User: The target is an RNA-binding protein from Hydrogenophilaceae: MAALTIDSDQRRALRAQAHHLKPVVMIASKGLTPAVLAEIDRALTAHELIKIRVTGAERDIRAQYLETICDTLDCAPVQLLGNLLLVWRPNPEKRAETPRASRAKTADNNNAAAFVRRARRQALTKKRNHS
The starting binder is a nanobody: QWQLVESGGGLVQAGGSLRLSCTASGFTISDYHMGWYRQTAGNEREWVAFILISGRIIYADSVKGRFTISRDNAKNTVYLQMNSLKPEDTAVYYCAASEPGTDEFSWGQGTPVTVSS

Co-folded model of the target and the binder:
Amino acid sequence: MAALTIDSDQRRALRAQAHHLKPVVMIASKGLTPAVLAEIDRALTAHELIKIRVTGAERDIRAQYLETICDTLDCAPVQLLGNLLLVWRPNPEKRAETPRASRAKTADNNNAAAFVRRARRQALTKKRNHS
Amino acid sequence: QWQLVESGGGLVQAGGSLRLSCTASGFTISDYHMGWYRQTAGNEREWVAFILISGRIIYADSVKGRFTISRDNAKNTVYLQMNSLKPEDTAVYYCAASEPGTDEFSWGQGTPVTVSS
Repeated sequence: MAALTIDSDQRRALRAQAHHLKPVVMIASKGLTPAVLAEIDRALTAHELIKIRVTGAERDIRAQYLETICDTLDCAPVQLLGNLLLVWRPNPEKRAETPRASRAKTADNNNAAAFVRRARRQALTKKRNHS
Repeated sequence: QWQLVESGGGLVQAGGSLRLSCTASGFTISDYHMGWYRQTAGNEREWVAFILISGRIIYADSVKGRFTISRDNAKNTVYLQMNSLKPEDTAVYYCAASEPGTDEFSWGQGTPVTVSS
């Protein structure tokens, strides 16, 4: 319903944690469709801190996407860097499952690869279903 | 046979309310992203509101705070409560079902909504 607010220290920590992350969702020419927003929501629930790649859009449009994503999915805008959007949303259930000393210590590169493959498959499906 | 049947459209004055219904047959609505698009003449359809498979609800900016989407799984029906209607909400409203991980949509026939000033 509304973007999360984070302070400067929290933003800096999240940017540092995200340094090694690979993009897990792609926004292409069709923009922020319900399907894209659903994939971002799932990725935020699974990973809390994610990168999103935007193709074919200028900086003002990429900034609009960041704002819209965070307002729509109740997440925090962490960074807009080039064609990448960095967003964060805590998942209390994930924190309850993770030992308190080791929460989100290292980005999961295998999960990033899986999300990229899913996004690539979705793009192929769009080509097939356009008529 | 997959079917989506919309109802509840009509003519209403600005500031008024309407409740749209979409009843699905041939599939279970809780297995899909369910929602609403709308279309004005000569324009592409634009999404309005969706209930995602996760249960999260998303709204387009233009309708936030005025429209409420809900579902009744026992009736296999999705609703759109439209309040504080404006003339720019005039459109044909389409129920849509989207399979997760694809851009495939099943569409209803559409239900016209006209908001007069």
Where do they meet?

Model: All structures, and all verdicts on whether binding rises, falls or holds, are computed rather than measured. Numbering runs sequentially along each chain, with no antibody scheme.

The site centres on the target's helical P34, A35, L37, A38 and D41. The binder's Y37, W47, F50 and I58 surround P34, while its H33 and L52 cover A38. In CDR2, R56 forms salt bridges with the target's D41 and D74.

User: Besides those bridges, binder R56 touches target L73. In CDR3, T102 grazes target A35 and Q122, and D103 grazes target K30 and A35. Would R56D, T102R and D103L together change binding?

Model: Yes, predicted binding is far weaker, so the start remains the incumbent, the best design so far. No reliable pose emerges. Aspartate facing two target acids is a plausible cause, but the three replacements cannot be separated here.

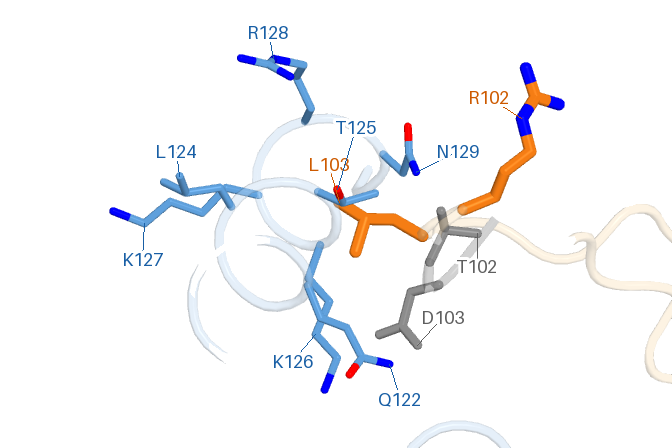
D103L and T102R near target Q122 and L124 through N129, with old side chains gray, new ones orange and target residues blue. Each close-up shows one of several predicted models, with close polar atoms joined by dashes; the text follows the consensus of the predictions, so the two can differ.

User: If D103S, at that light contact with target K30 and A35, were the only difference, would binding stay the same?

Model: No, it is predicted to decrease. The variant cannot be placed with confidence. Serine may lose a loose attraction to the target's K30.

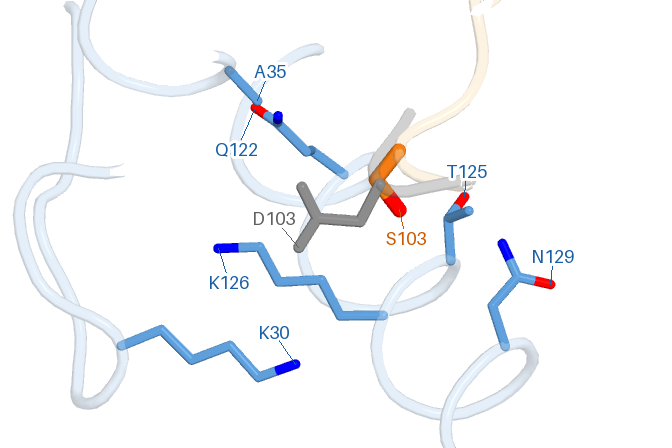
D103S with target K30, A35 and Q122.

User: Binder T102 only brushes target A35 and Q122. Where does T102S stand against the incumbent?

Model: About level in predicted binding, and it is not kept. Serine still brushes A35, so threonine's methyl group seems to add little.

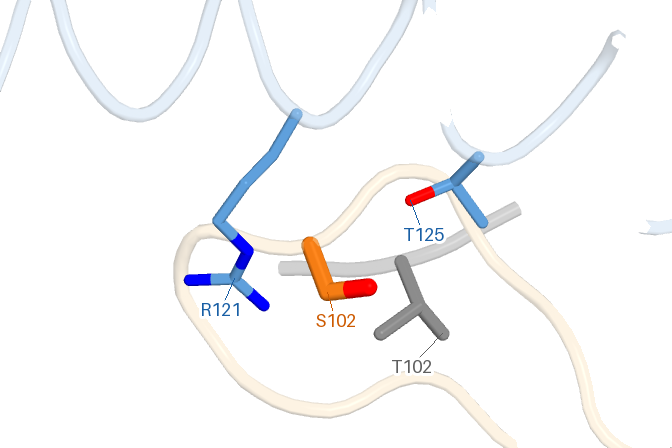
T102S with target R121 and T125.

User: Binder I57 and E104 have no lasting contacts, and D103 skims target K30 and A35. Are I57L, D103E and E104R together likely to strengthen binding?

Model: Yes, that is the prediction, and this variant becomes the incumbent. The pose shifts, and E103 rests against target T33 and hydrogen-bonds to it. L57 just reaches target T72, while R104 has no regular partner. Glutamate's extra reach may help, though the gain belongs to all three as a set.

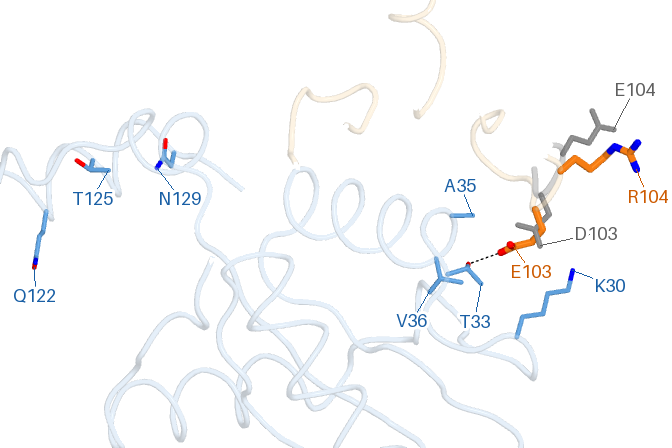
D103E and E104R with target K30, T33, A35 and V36.

User: Binder R56 pairs with target D41 and D74 and hydrogen-bonds to the backbone of target L73. Would R56W bind any differently?

Model: Yes, it is expected to bind far more weakly. There is no trustworthy pose to inspect, but tryptophan is bulky and uncharged, so it presumably cannot satisfy the two acids.

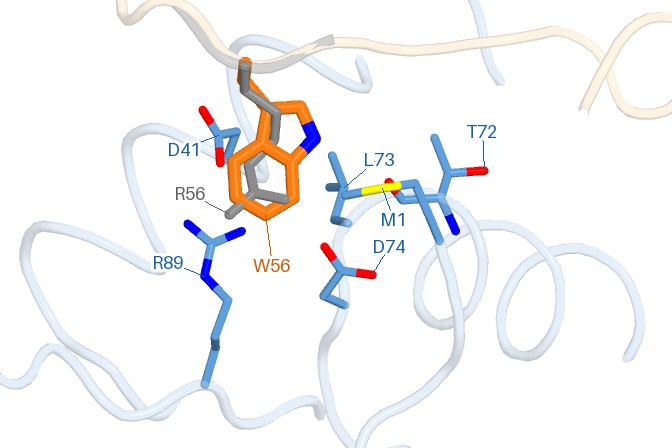
R56W with target D41, L73, D74 and R89.

User: Binder L52 lies against target A38 and D41. With L52V alone, would binding hold?

Model: No, computed binding drops sharply, and the binder's placement becomes uncertain. Valine is also hydrophobic, but it is shorter and branches nearer the backbone, so it may fall short of the helix.

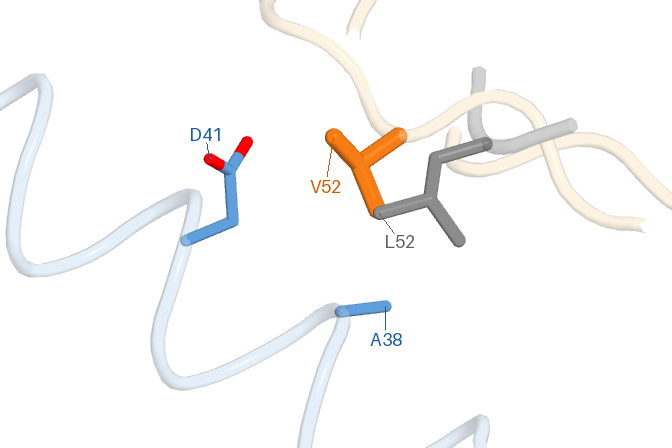
L52V with target A38 and D41.

User: Binder R56 bridges target D41 and D74, L57 grazes target T72, and E103 bonds to target T33. Where does a variant with R56Y, L57Q and E103L stand?

Model: Far behind the incumbent in the predictions, with no dependable pose. It removes both the charge facing the acids and the hydrogen-bond partner of T33, and either loss could contribute.

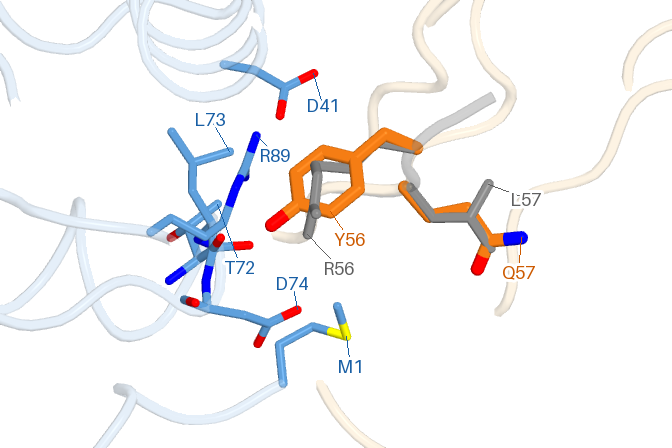
R56Y and L57Q with target D41, T72, L73 and D74.

User: Binder E103 leans on target T33 and hydrogen-bonds to it. Is E103P likely to strengthen binding?

Model: No, it is predicted to weaken it greatly. The complex has no well-defined arrangement. Proline's side chain cannot make that bond, and its ring restricts the backbone, which may distort CDR3.

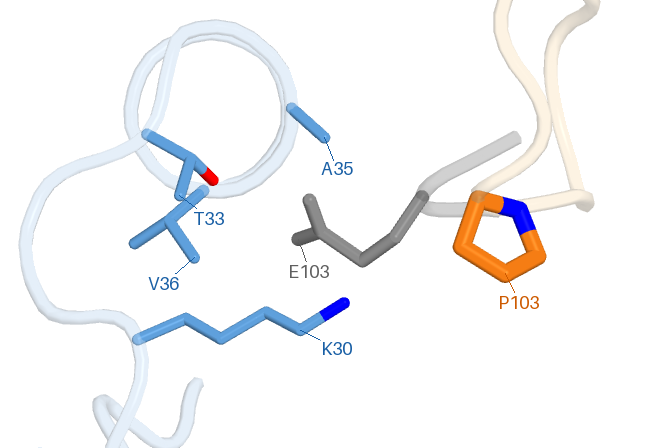
E103P with target K30, T33, A35 and V36.

User: Binder F105, in CDR3, makes no sustained contact with the target. Would F105L make any difference?

Model: Yes, modelled binding is stronger, and F105L is carried forward. L105 has no sustained contact either, but the pose shifts. The backbone of binder G101 gains a hydrogen bond to target E39, while R56 loses its bond to the backbone of target L73. The smaller side chain may act indirectly, by letting CDR3 settle differently.

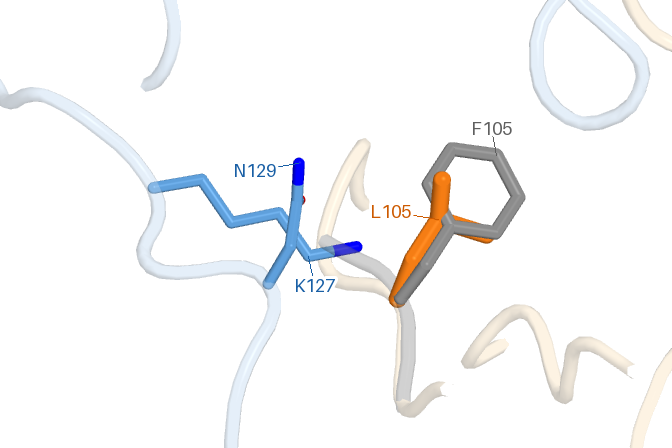
F105L with target K127 and N129.

User: Binder H33, in CDR1, covers target A38, E103 touches target K30 and bonds to T33, and R104 has no fixed partner. With H33M, E103D and R104E, would binding remain the same?

Model: No, it is expected to fall. In a shifted pose, M33 touches target P34 and A38, D103 forms a salt bridge with target K30, and E104 stays unengaged. R56 regains its bond to target L73, but G101 loses its bond to target E39. The new contacts apparently do not repay the losses, though no single replacement can be blamed.

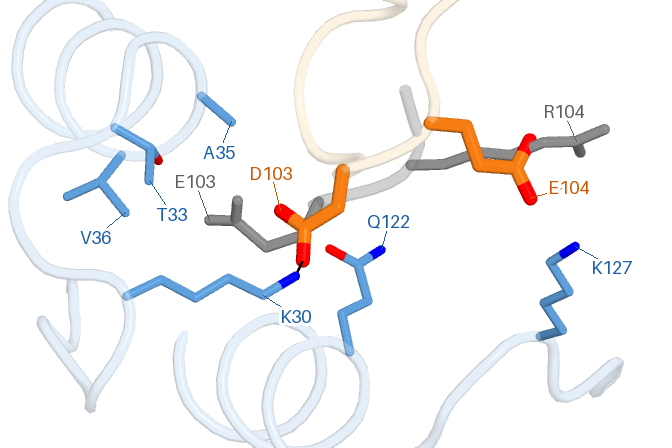
E103D and R104E with target K30, T33 and A35.

User: Binder H33 sits on target A38, R56 pairs with target D41 and D74, and S106 in CDR3 has no regular contact. Where do H33I, R56Q and S106I leave the binder?

Model: Far behind the incumbent in computed binding, and without a credible pose. Neutral glutamine cannot form salt bridges, which is a reasonable suspect, but the other replacements may matter too.

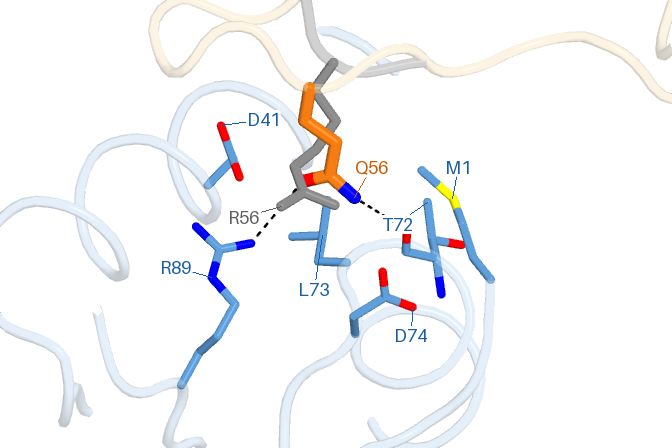
R56Q with target D41, D74 and R89.

User: Is R56Y on its own, in place of the arginine bridging target D41 and D74, likely to strengthen binding?

Model: No, the prediction is much weaker binding. The binder adopts a different pose, where Y56 lies against target D41, L73 and D74 and hydrogen-bonds to the L73 backbone. Tyrosine reaches the same patch without forming salt bridges, which suggests that filling the space cannot substitute for positive charge.

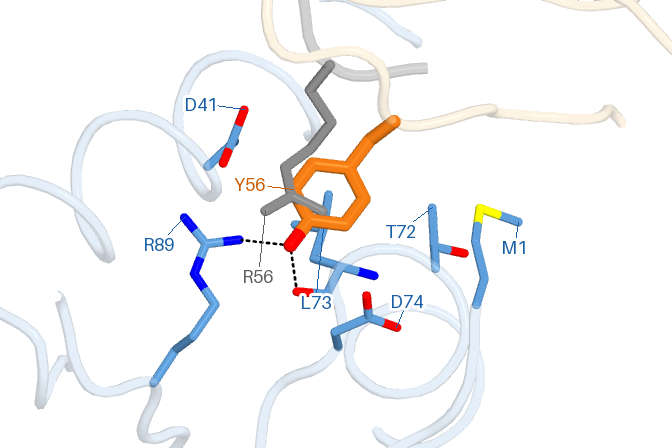
R56Y with target D41, L73, D74 and R89.

User: Binder G101, in CDR3, bonds through its backbone to target E39. Would G101D bind any differently?

Model: Yes, more weakly, as modelled. D101 forms a salt bridge with target R42, but the pose shifts, and binder E103 loses its bond to target T33 and ends up near the like-charged target E39. The new ion pair seems to cost more than it brings.

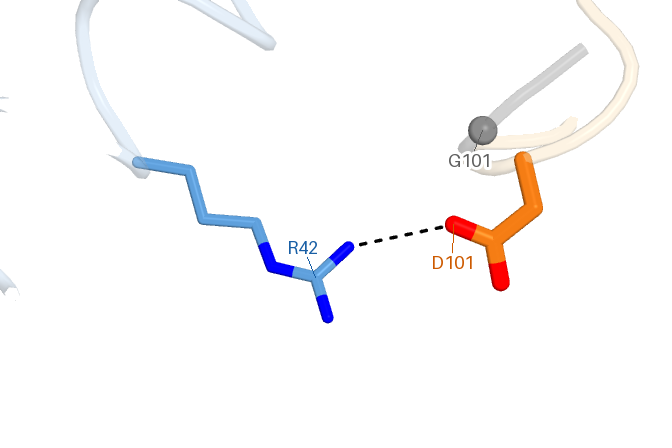
G101D with target R42.

User: Binder H33 rests on target A38. If H33E were the only replacement, would binding be preserved?

Model: No, it is predicted to decline. E33 keeps the A38 contact and adds a salt bridge to target R42. The pose shifts, and R56 bonds to the backbone of target L73 and touches target R89. In the framework, however, Y37 leaves target P34, and W47 loses its hold on target L32 and L37. Those losses probably outweigh the gains.

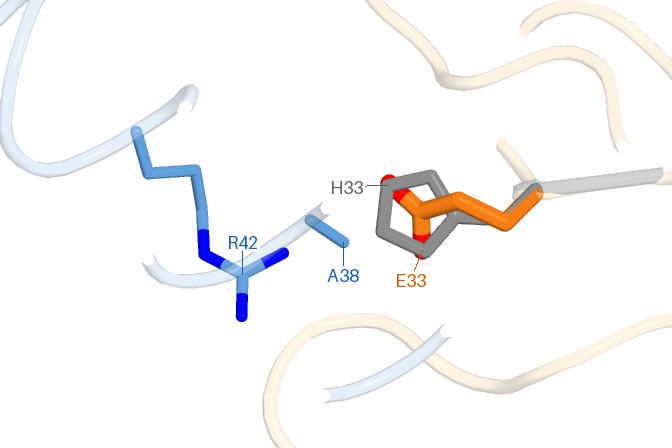
H33E with target A38 and R42.

User: Binder T102 skims target A35, E103 engages target K30 and T33, and R104 lacks a lasting contact. Where does a variant with T102V, E103D and R104H stand?

Model: Its predicted binding is far behind the incumbent's. None of the three new residues holds a contact with the target. Aspartate may be too short to reach T33, though its effect is not isolated here.

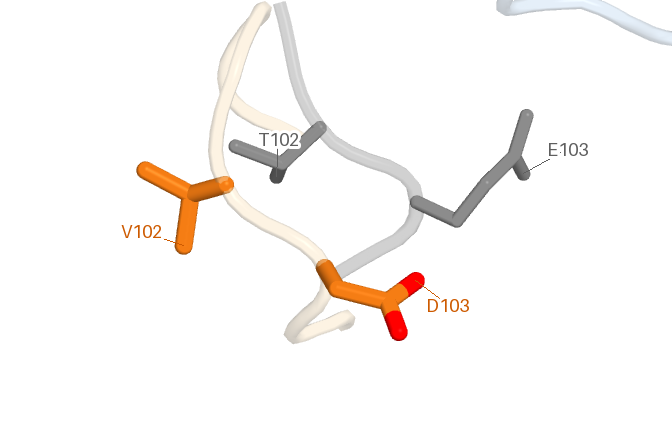
E103D and T102V, with no target residue close enough to be drawn.

User: Binder S98, in CDR3, only just meets target A35. Is S98L likely to strengthen binding?

Model: Yes, stronger binding is predicted, and S98L joins the incumbent. L98 nestles against target P34 and A35. As the pose shifts, binder E103 also meets A35, while binder Y37 loses P34. Leucine probably covers these small nonpolar residues better than the short, polar serine can.

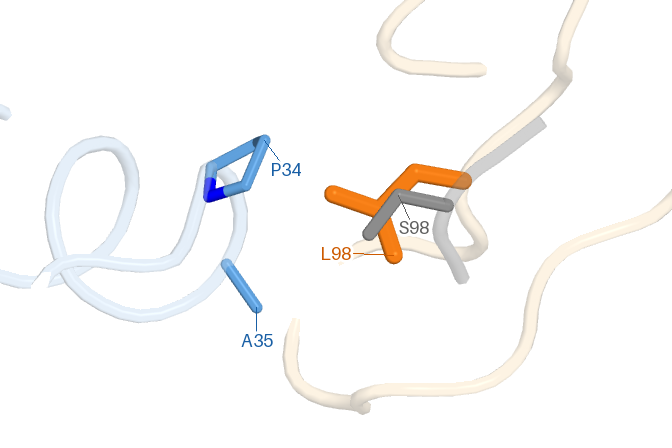
S98L with target P34 and A35.

User: Binder P100, also in CDR3, has no persistent target contact. Would P100L alter binding?

Model: Yes, it is computed to be far weaker. L100 finds no partner either, and binder E103 loses its hydrogen bond to target T33. The contacts hardly explain so large a drop, but proline may hold the loop in a useful shape.

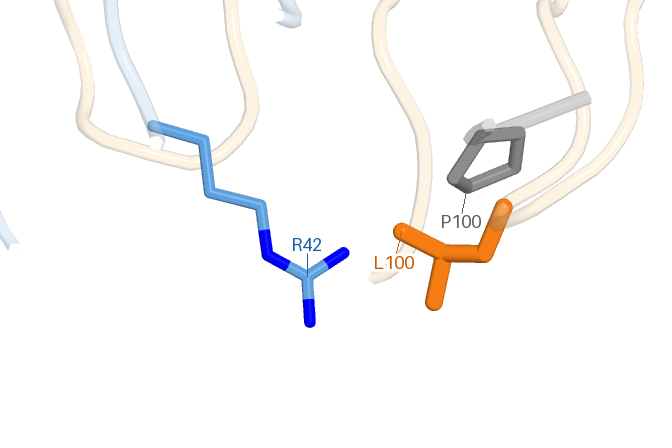
P100L with target R42.

User: Binder I58, in CDR2, fits against target L37 and T72. With I58E as the only difference, would binding stay the same?

Model: No, it is expected to fall steeply, and no convincing pose remains. Glutamate would put a charge against a largely nonpolar surface, where shedding its water is likely to be costly.

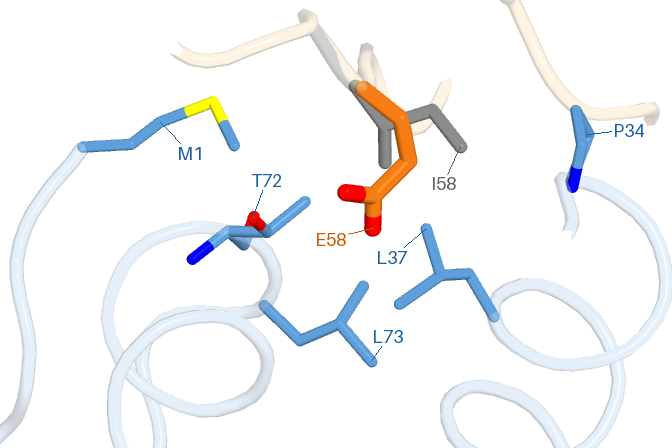
I58E with target P34, L37, T72 and L73.

User: Which design is best overall, and what does this target want from a binder?

Model: The best carries I57L, S98L, D103E, E104R and F105L, and has this sequence: QWQLVESGGGLVQAGGSLRLSCTASGFTISDYHMGWYRQTAGNEREWVAFILISGRLIYADSVKGRFTISRDNAKNTVYLQMNSLKPEDTAVYYCAALEPGTERLSWGQGTPVTVSS
It is predicted to bind far better than the start, with a confidently modelled interface.

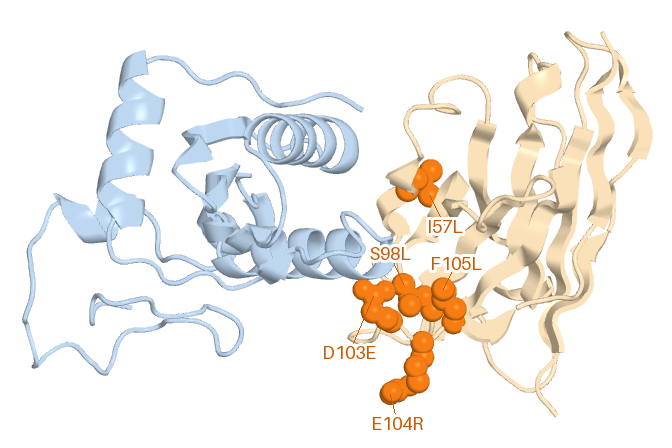
The whole final complex, with the target pale blue, the binder pale orange and side chains that differ from the start as orange spheres.

The predictions favor a mostly hydrophobic cover over the target's helix. Binder W47, F50 and L98 gather around target P34, with L98 also on target A35. Binder I58 lies on target L37 and T72, and binder H33 and L52 sit over target A38. Shortening L52 to valine or making I58 acidic is heavily penalized.

Beside that cover, they favor arginine at binder position 56, paired with target D41 and D74 despite the nearby positive charge of target R89. Every variant lacking it fares far worse, including the single aromatic replacements. At binder position 103 they favor glutamate bonded to target T33, although its advantage over aspartate appears only alongside other replacements.

Elsewhere in CDR3, they favor P100, G101 and L105, probably for the shape these give the loop. They disfavor proline at binder position 103, and also the acidic replacements H33E and G101D, each of which gains a salt bridge to target R42 but gives up other contacts.